# A nanobody against a Bacteroidota cupin domain

The binder covered a surface formed by a long, partly acidic loop, the N-terminal segment and a few neighbouring strands and turns. This surface belonged to a cupin domain-containing protein from Bacteroidota.

Target sequence: MVVDEIDLGHESGQPIAPFKGSKFIVYPNQTSPLDIHDVKECWFIAAGSGIVTCNGATEKAVNPGDVLFFNSQQSHQVFNNGPENLLVFSVWWK

Starting nanobody: EVQLVESGGGLVRAGGSLRLSCAASLRGLNLDNVILGWFRQDPGKEREFVAAITYNGDETSYPDSVKGRFTISKDNARNAVYLQMNNLKPEDTAVYYCAVKESKLHRPGEFDYWGQGTQVTVSS

The two are predicted to dock like this:
Amino acid sequence: MVVDEIDLGHESGQPIAPFKGSKFIVYPNQTSPLDIHDVKECWFIAAGSGIVTCNGATEKAVNPGDVLFFNSQQSHQVFNNGPENLLVFSVWWK
Amino acid sequence: EVQLVESGGGLVRAGGSLRLSCAASLRGLNLDNVILGWFRQDPGKEREFVAAITYNGDETSYPDSVKGRFTISKDNARNAVYLQMNNLKPEDTAVYYCAVKESKLHRPGEFDYWGQGTQVTVSS
Repeated sequence: MVVDEIDLGHESGQPIAPFKGSKFIVYPNQTSPLDIHDVKECWFIAAGSGIVTCNGATEKAVNPGDVLFFNSQQSHQVFNNGPENLLVFSVWWK
Repeated sequence: EVQLVESGGGLVRAGGSLRLSCAASLRGLNLDNVILGWFRQDPGKEREFVAAITYNGDETSYPDSVKGRFTISKDNARNAVYLQMNNLKPEDTAVYYCAVKESKLHRPGEFDYWGQGTQVTVSS
């Protein structure tokens, strides 16, 4: 899995956005590492497909254009069950 | 200071088993939000997620490629993380890394601390 933080810009040495952003790729037949964190996070599915698991039990199929929200301390990960790269843009905030 | 030391790697025939151990000193971490994990890596490739377990809970996770064959476990009192690997296949050959994520101030999706790795080689 490749994770790249997105430069959202600065003004006078301070971040402009009140949130952070990244993009990542999950290759076919791979699963992203299990993740849990204090920050809230939104995923925007840009390409590919997958199965998201939340809190160890809830599974949801995702496709391009889908948006998911993970609250603080909700575990989450995604399995790429398709033939294409799963490309996800993420924003997170406190 | 966080220190992670893997052991238990080696050469095994296909269909065999190995048990990896990780001595995990987690001093200085906020243990409320810790994930313990195993990754593996072939030369020239990115590390591949293999298994995870939450430090304070029982949530485990595995990719389909190892599900049913590999089991992660922990012994918090002994500061140890284990990976039981059964029915090993040649494609499981890799360097295996113990890893830890402390999520309080860290970026989503990334593990923060890594061991030096232990080689697992599965022969036909």

Residues are numbered sequentially along each chain, not by an antibody scheme. All structures and outcomes are model predictions, so experiments could show something different. Each variant was built on the best design so far, called the parent, and compared with it.

## CDR3 and the acidic residues

The first variant changed binder Lys101 to Asn and Lys104 to His. Lys101 had formed a salt bridge with target Asp35, while Lys104 only grazed Asp38. Predicted binding was greatly reduced, and the model could not place the binder confidently. Removing two positive charges beside an acidic loop was a plausible cause.

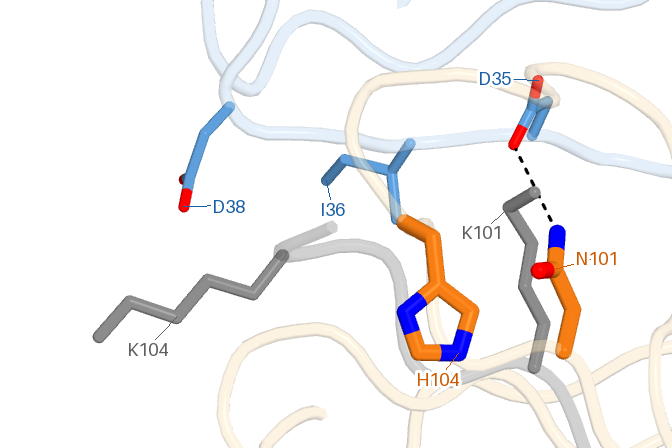
Lys101 to Asn and Lys104 to His near target Asp35, Ile36 and Asp38, with old side chains gray, new ones orange and target residues blue. Throughout, dashed lines are the polar contacts of just the one model drawn; the description keeps to bonds found in a majority of the models.

Leu105 to Val was paired with Pro108 to Glu. The leucine had brushed target Lys94, and the proline had nestled against His37, Val39, Glu41 and Trp92. This variant came out far behind in the prediction. Val105 made no lasting contact, and Arg107 left target Trp92. Glu108 lay against target Met1, Phe24 and Trp43, close to Asp35 and Glu41, which probably repelled it.

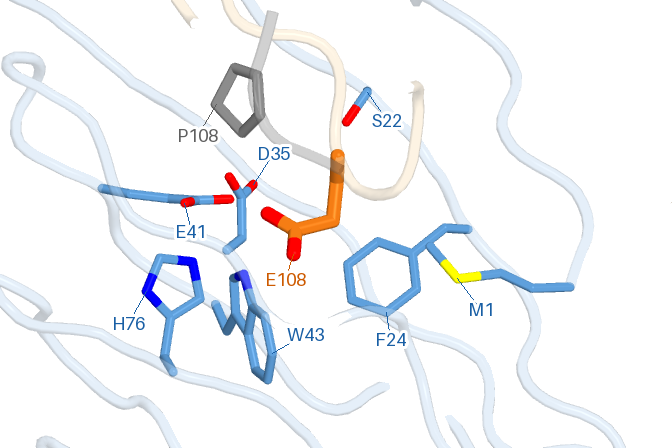
Pro108 to Glu, with target Phe24, Asp35, Glu41 and Trp43.

Lys101 to Tyr and Arg107 to Ala replaced the partners of target Asp35 and Glu5, respectively; the arginine had also rested on Trp92. Predicted binding fell sharply, with no reliable placement. Neither new side chain could form a salt bridge, which likely mattered on this acidic surface.

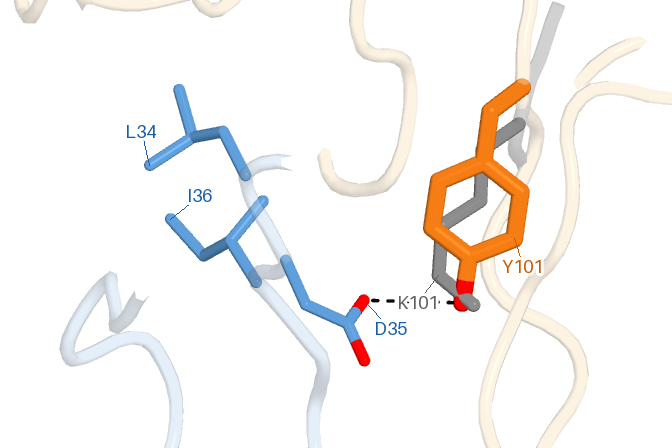
Lys101 to Tyr beside target Leu34, Asp35 and Ile36.

Next came Ser103 to Asn and Arg107 to Asn. The serine had touched target His37, and the arginine Glu5 and Trp92. The pair finished behind the parent in the prediction. Asn103 hydrogen-bonded to target Asp38, but Asn107 only skimmed the surface, and the binder's Glu46 and Pro108 lost contacts. The new bonds apparently did not make up for these losses and the missing salt bridge.

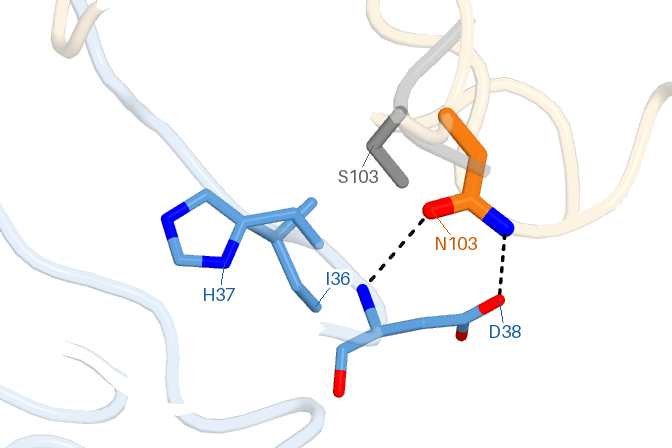
Ser103 to Asn near target Ile36, His37 and Asp38.

Pro108 to Met and Phe111 to Trp enlarged the residues lying against target His37, Val39, Glu41 and Trp92, and against Pro33, respectively. Predicted binding was reduced. Trp111 still covered Pro33, but Met108 met Phe24 and Trp43 instead of the proline's partners, and two framework contacts disappeared. The compact, rigid proline may have helped seat CDR3.

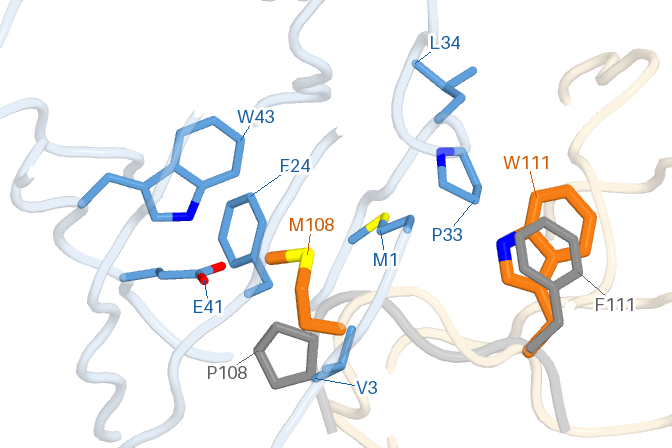
Pro108 to Met and Phe111 to Trp, with target Phe24, Pro33 and Trp43.

## CDR2 and CDR3 around target Leu34

Ser61 to Asn was combined with Ser103 to Arg. Ser61 had touched target Leu34 and hydrogen-bonded to Gln77, while Ser103 lay against His37. The prediction put this variant far behind, without a dependable binding position. One or both larger side chains may have crowded the interface.

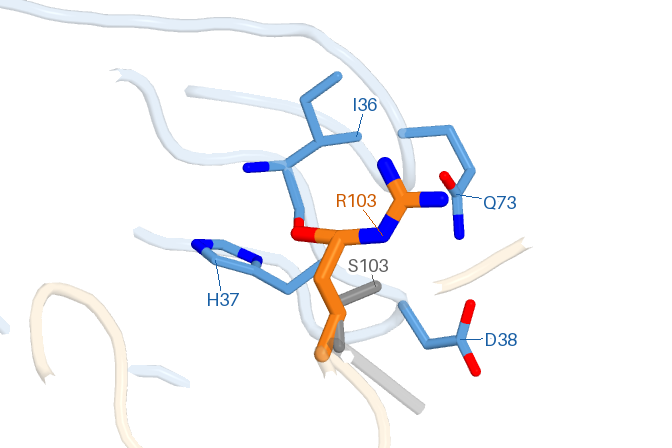
Ser103 to Arg near target Ile36, His37, Asp38 and Gln73.

Thr54 to Ser trimmed a residue in light contact with target Leu34 and Ile36, and Phe111 to Gly removed the ring over Pro33. The modelled result was much poorer. Ser54 still grazed Leu34, but Gly111 held nothing, and the binder shifted, gaining contacts through CDR1 and CDR2 while losing some through the framework. The ring had probably served as an anchor.

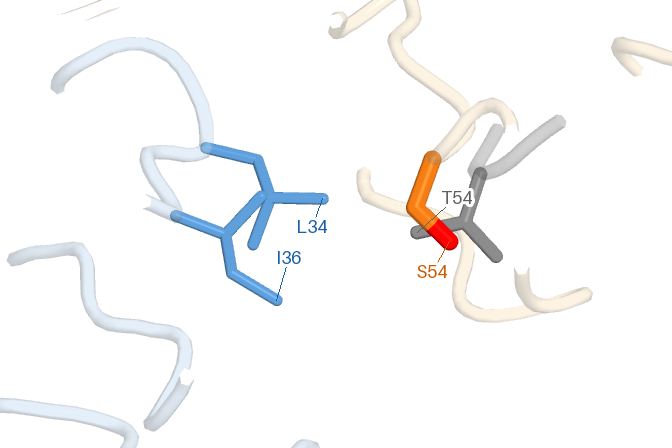
Thr54 to Ser beside target Leu34 and Ile36.

Another variant carried Glu59 to Leu and Pro108 to Leu. The glutamate had leaned on target Leu34 and hydrogen-bonded to Ser75 and the Gly56 backbone; the proline had sat by His37, Val39, Glu41 and Trp92. Predicted binding dropped steeply, and no trustworthy arrangement emerged. Leucine could supply neither the glutamate's hydrogen bonds nor the proline's rigidity, and either loss may have contributed.

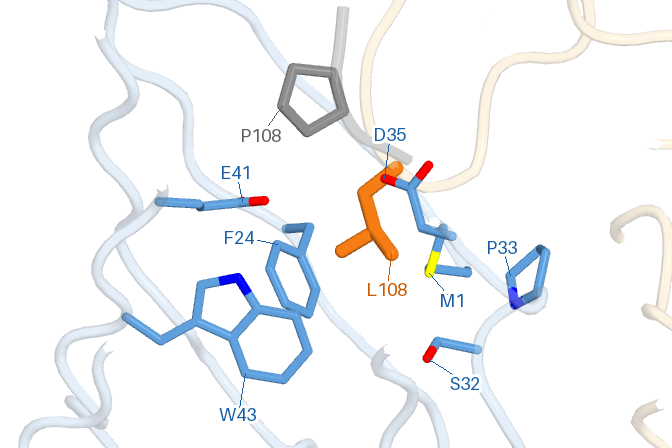
Pro108 to Leu, with target Phe24, Asp35, Glu41 and Trp43.

Thr54 to Ile and Glu59 to Arg both altered CDR2, where the threonine had brushed target Leu34 and Ile36 and the glutamate had bonded to Gly56 and Ser75. This pair also came out far behind in the prediction, with its position uncertain. Arginine, a hydrogen-bond donor, was probably a poor substitute for an acceptor.

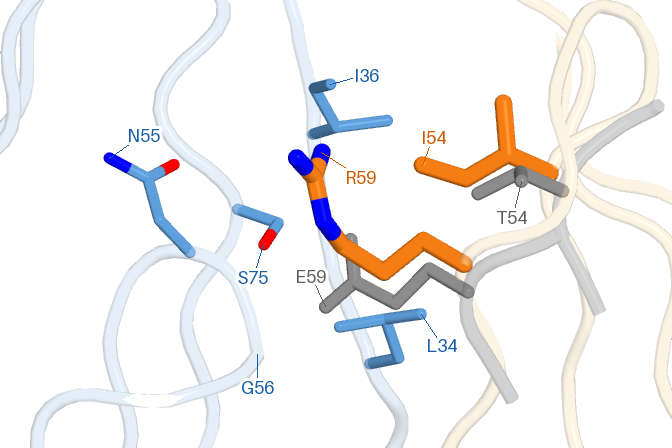
Glu59 to Arg and Thr54 to Ile near target Leu34, Ile36, Gly56 and Ser75.

## Along the target loop from Pro33 to Asp38

Leu105 to Met was tried with Phe111 to Tyr. The leucine had only grazed target Lys94, while the phenylalanine covered Pro33. Predicted binding was improved, and this variant became the parent. Tyr111 stayed on Pro33 and added a hydrogen bond to the target's Leu34 backbone. Binder Arg47 also gained a backbone bond with Met1, and Glu110 reached Val3. Since Met105 had no persistent contact, the tyrosine hydroxyl was the likelier source of the gain.

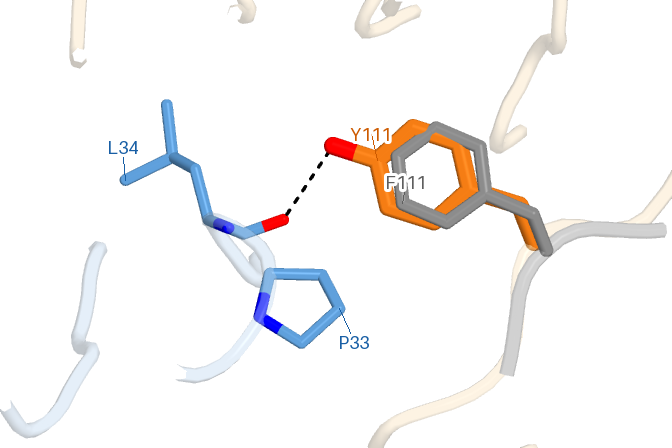
Phe111 to Tyr beside target Pro33 and Leu34.

Pro108 to Leu was then paired with Tyr111 to Phe. The proline had contacted target His37, Val39, Glu41 and Trp92, and the tyrosine Pro33 and Leu34. The variant trailed far behind in the prediction and could not be placed with confidence. Losing the hydroxyl may have compounded the loss of the proline.

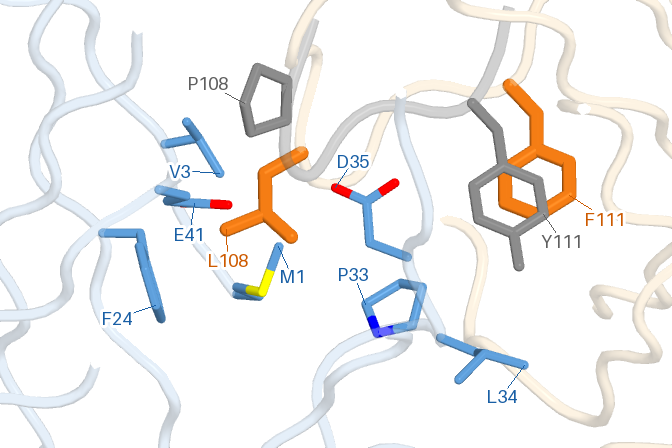
Pro108 to Leu and Tyr111 to Phe, with target Pro33, Leu34, Asp35 and Glu41.

Ser103 to Thr came with Met105 to Leu. In this parent, the serine touched target Ile36 and His37 and hydrogen-bonded to Gln73 and the Asp38 backbone; the methionine had no regular partner. The variant came out ahead in the prediction and was carried forward. Thr103 kept the Ile36 contact and bonded to Asp38 and Gln73 through its backbone, while Leu105 brushed His37 and Asp38. Binder Lys104 gained a salt bridge with Asp38, and Glu48 reached Gln30. The branched threonine may have steadied CDR3, though the two changes were not separated.

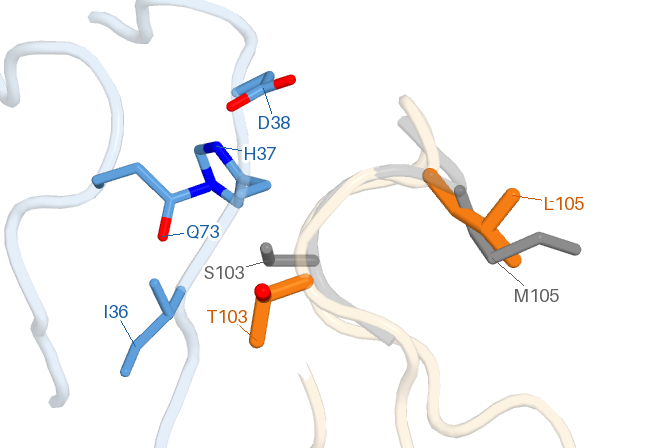
Ser103 to Thr and Met105 to Leu near target Ile36, His37, Asp38 and Gln73.

Ser61 to Val and Tyr111 to Phe removed two hydroxyls, from residues that had bonded to target Gln77 and the Leu34 backbone, respectively. Predicted binding was much reduced. Val61 still touched Leu34 and Gln77, and Phe111 still covered Pro33, but both hydrogen bonds were gone, along with two framework contacts. Nonpolar contact alone seemed insufficient.

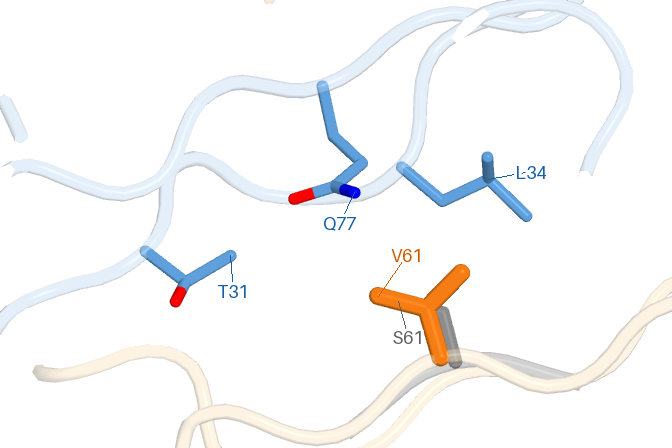
Ser61 to Val beside target Thr31, Leu34 and Gln77.

## The CDR3 backbone at target Asp35

Lys104 to Ala and Gly109 to Tyr replaced the salt-bridge partner of target Asp38 and a glycine whose backbone bonded to Asp35. The prediction placed this variant behind the parent. Tyr109 kept that bond, reached target Met1, Val3, Ser22 and Phe24, and hydrogen-bonded to Glu41 and Ser90. However, the salt bridge vanished, as did framework contacts with target Met1, Val2 and Gln30, and these losses probably outweighed the gains.

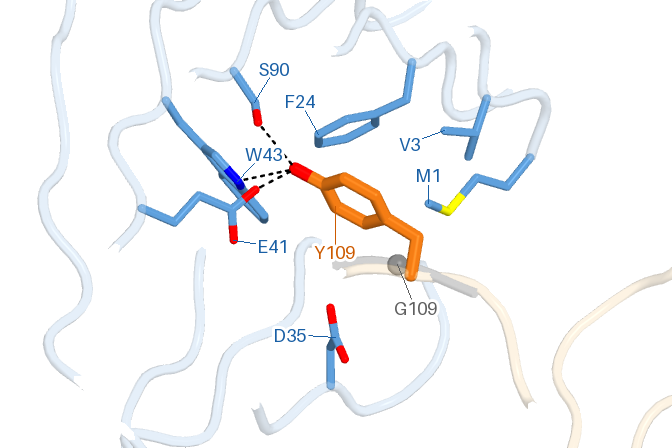
Gly109 to Tyr among target Met1, Val3, Phe24, Asp35, Glu41 and Ser90.

Glu59 to Leu was combined with Gly109 to Lys. The glutamate had bonded to target Gly56 and Ser75, and the glycine to Asp35. Predicted binding was reduced. Lys109 retained its backbone bond and added a salt bridge with target Glu41, but Arg107 lost its own with Glu5. Leu59 touched Leu34 and Gly56 without hydrogen bonding. Trading one salt bridge for another apparently left those missing bonds uncompensated.

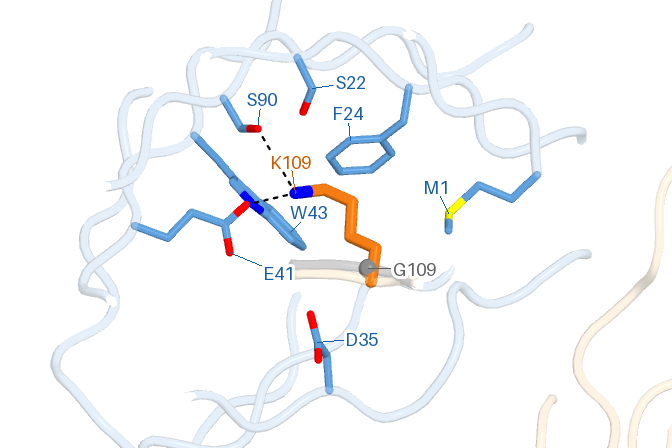
Gly109 to Lys among target Phe24, Asp35, Glu41 and Ser90.

Thr54 to Ser accompanied Gly109 to Leu. The threonine had skimmed target Ile36, and the glycine had bonded to Asp35. This variant came out behind in the prediction. Ser54 lost contact, whereas Leu109 kept the backbone bond and added contacts with target Met1, Val3 and Phe24. The contacts did not explain the decline; the loop may have needed a backbone shape that suits glycine.

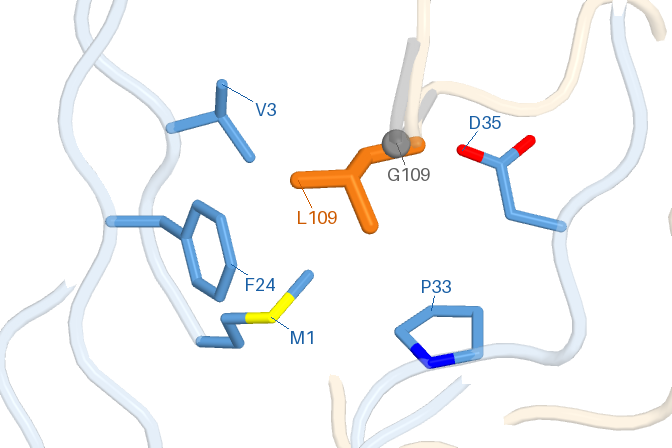
Gly109 to Leu near target Met1, Val3, Phe24 and Asp35.

## What this target wants

The best design differed from the start only by Ser103 to Thr and Phe111 to Tyr. It came out far ahead of the start in the prediction, with a confidently modelled interface.

Final nanobody: EVQLVESGGGLVRAGGSLRLSCAASLRGLNLDNVILGWFRQDPGKEREFVAAITYNGDETSYPDSVKGRFTISKDNARNAVYLQMNNLKPEDTAVYYCAVKETKLHRPGEYDYWGQGTQVTVSS

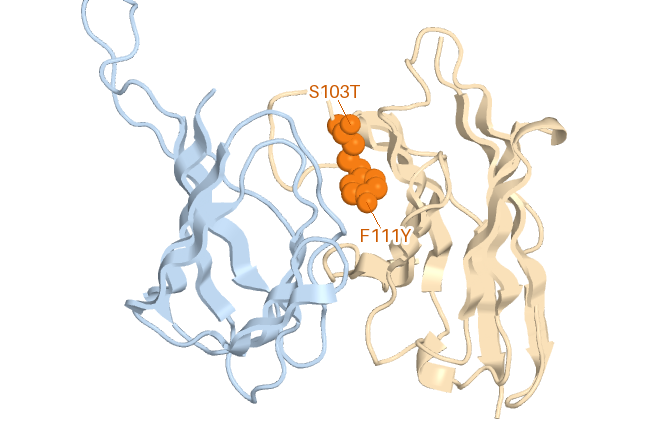
The final complex, with the target pale blue, the binder pale orange and the changed side chains as orange spheres.

The predictions favored a binder that gripped the target's Pro33 to Asp38 loop. Binder Phe39, Phe49 and Tyr111 supplied aromatic rings around Pro33, with the tyrosine also bonding to the Leu34 backbone. Positive side chains at binder positions 101, 104 and 107 matched target Asp35, Asp38 and Glu5. In CDR2, Glu59 and Ser61 provided hydrogen bonds on either side of their shared contact with target Leu34.

Within CDR3, the predictions preferred a small branched threonine at 103, proline at 108 and glycine at 109. They disfavored variants that removed salt bridges, exchanged hydrogen-bonding groups for nonpolar ones, put an acid at 108 or added bulk at 108 or 109, even when new contacts formed. Because every variant carried two changes, these preferences for individual positions remained inferences.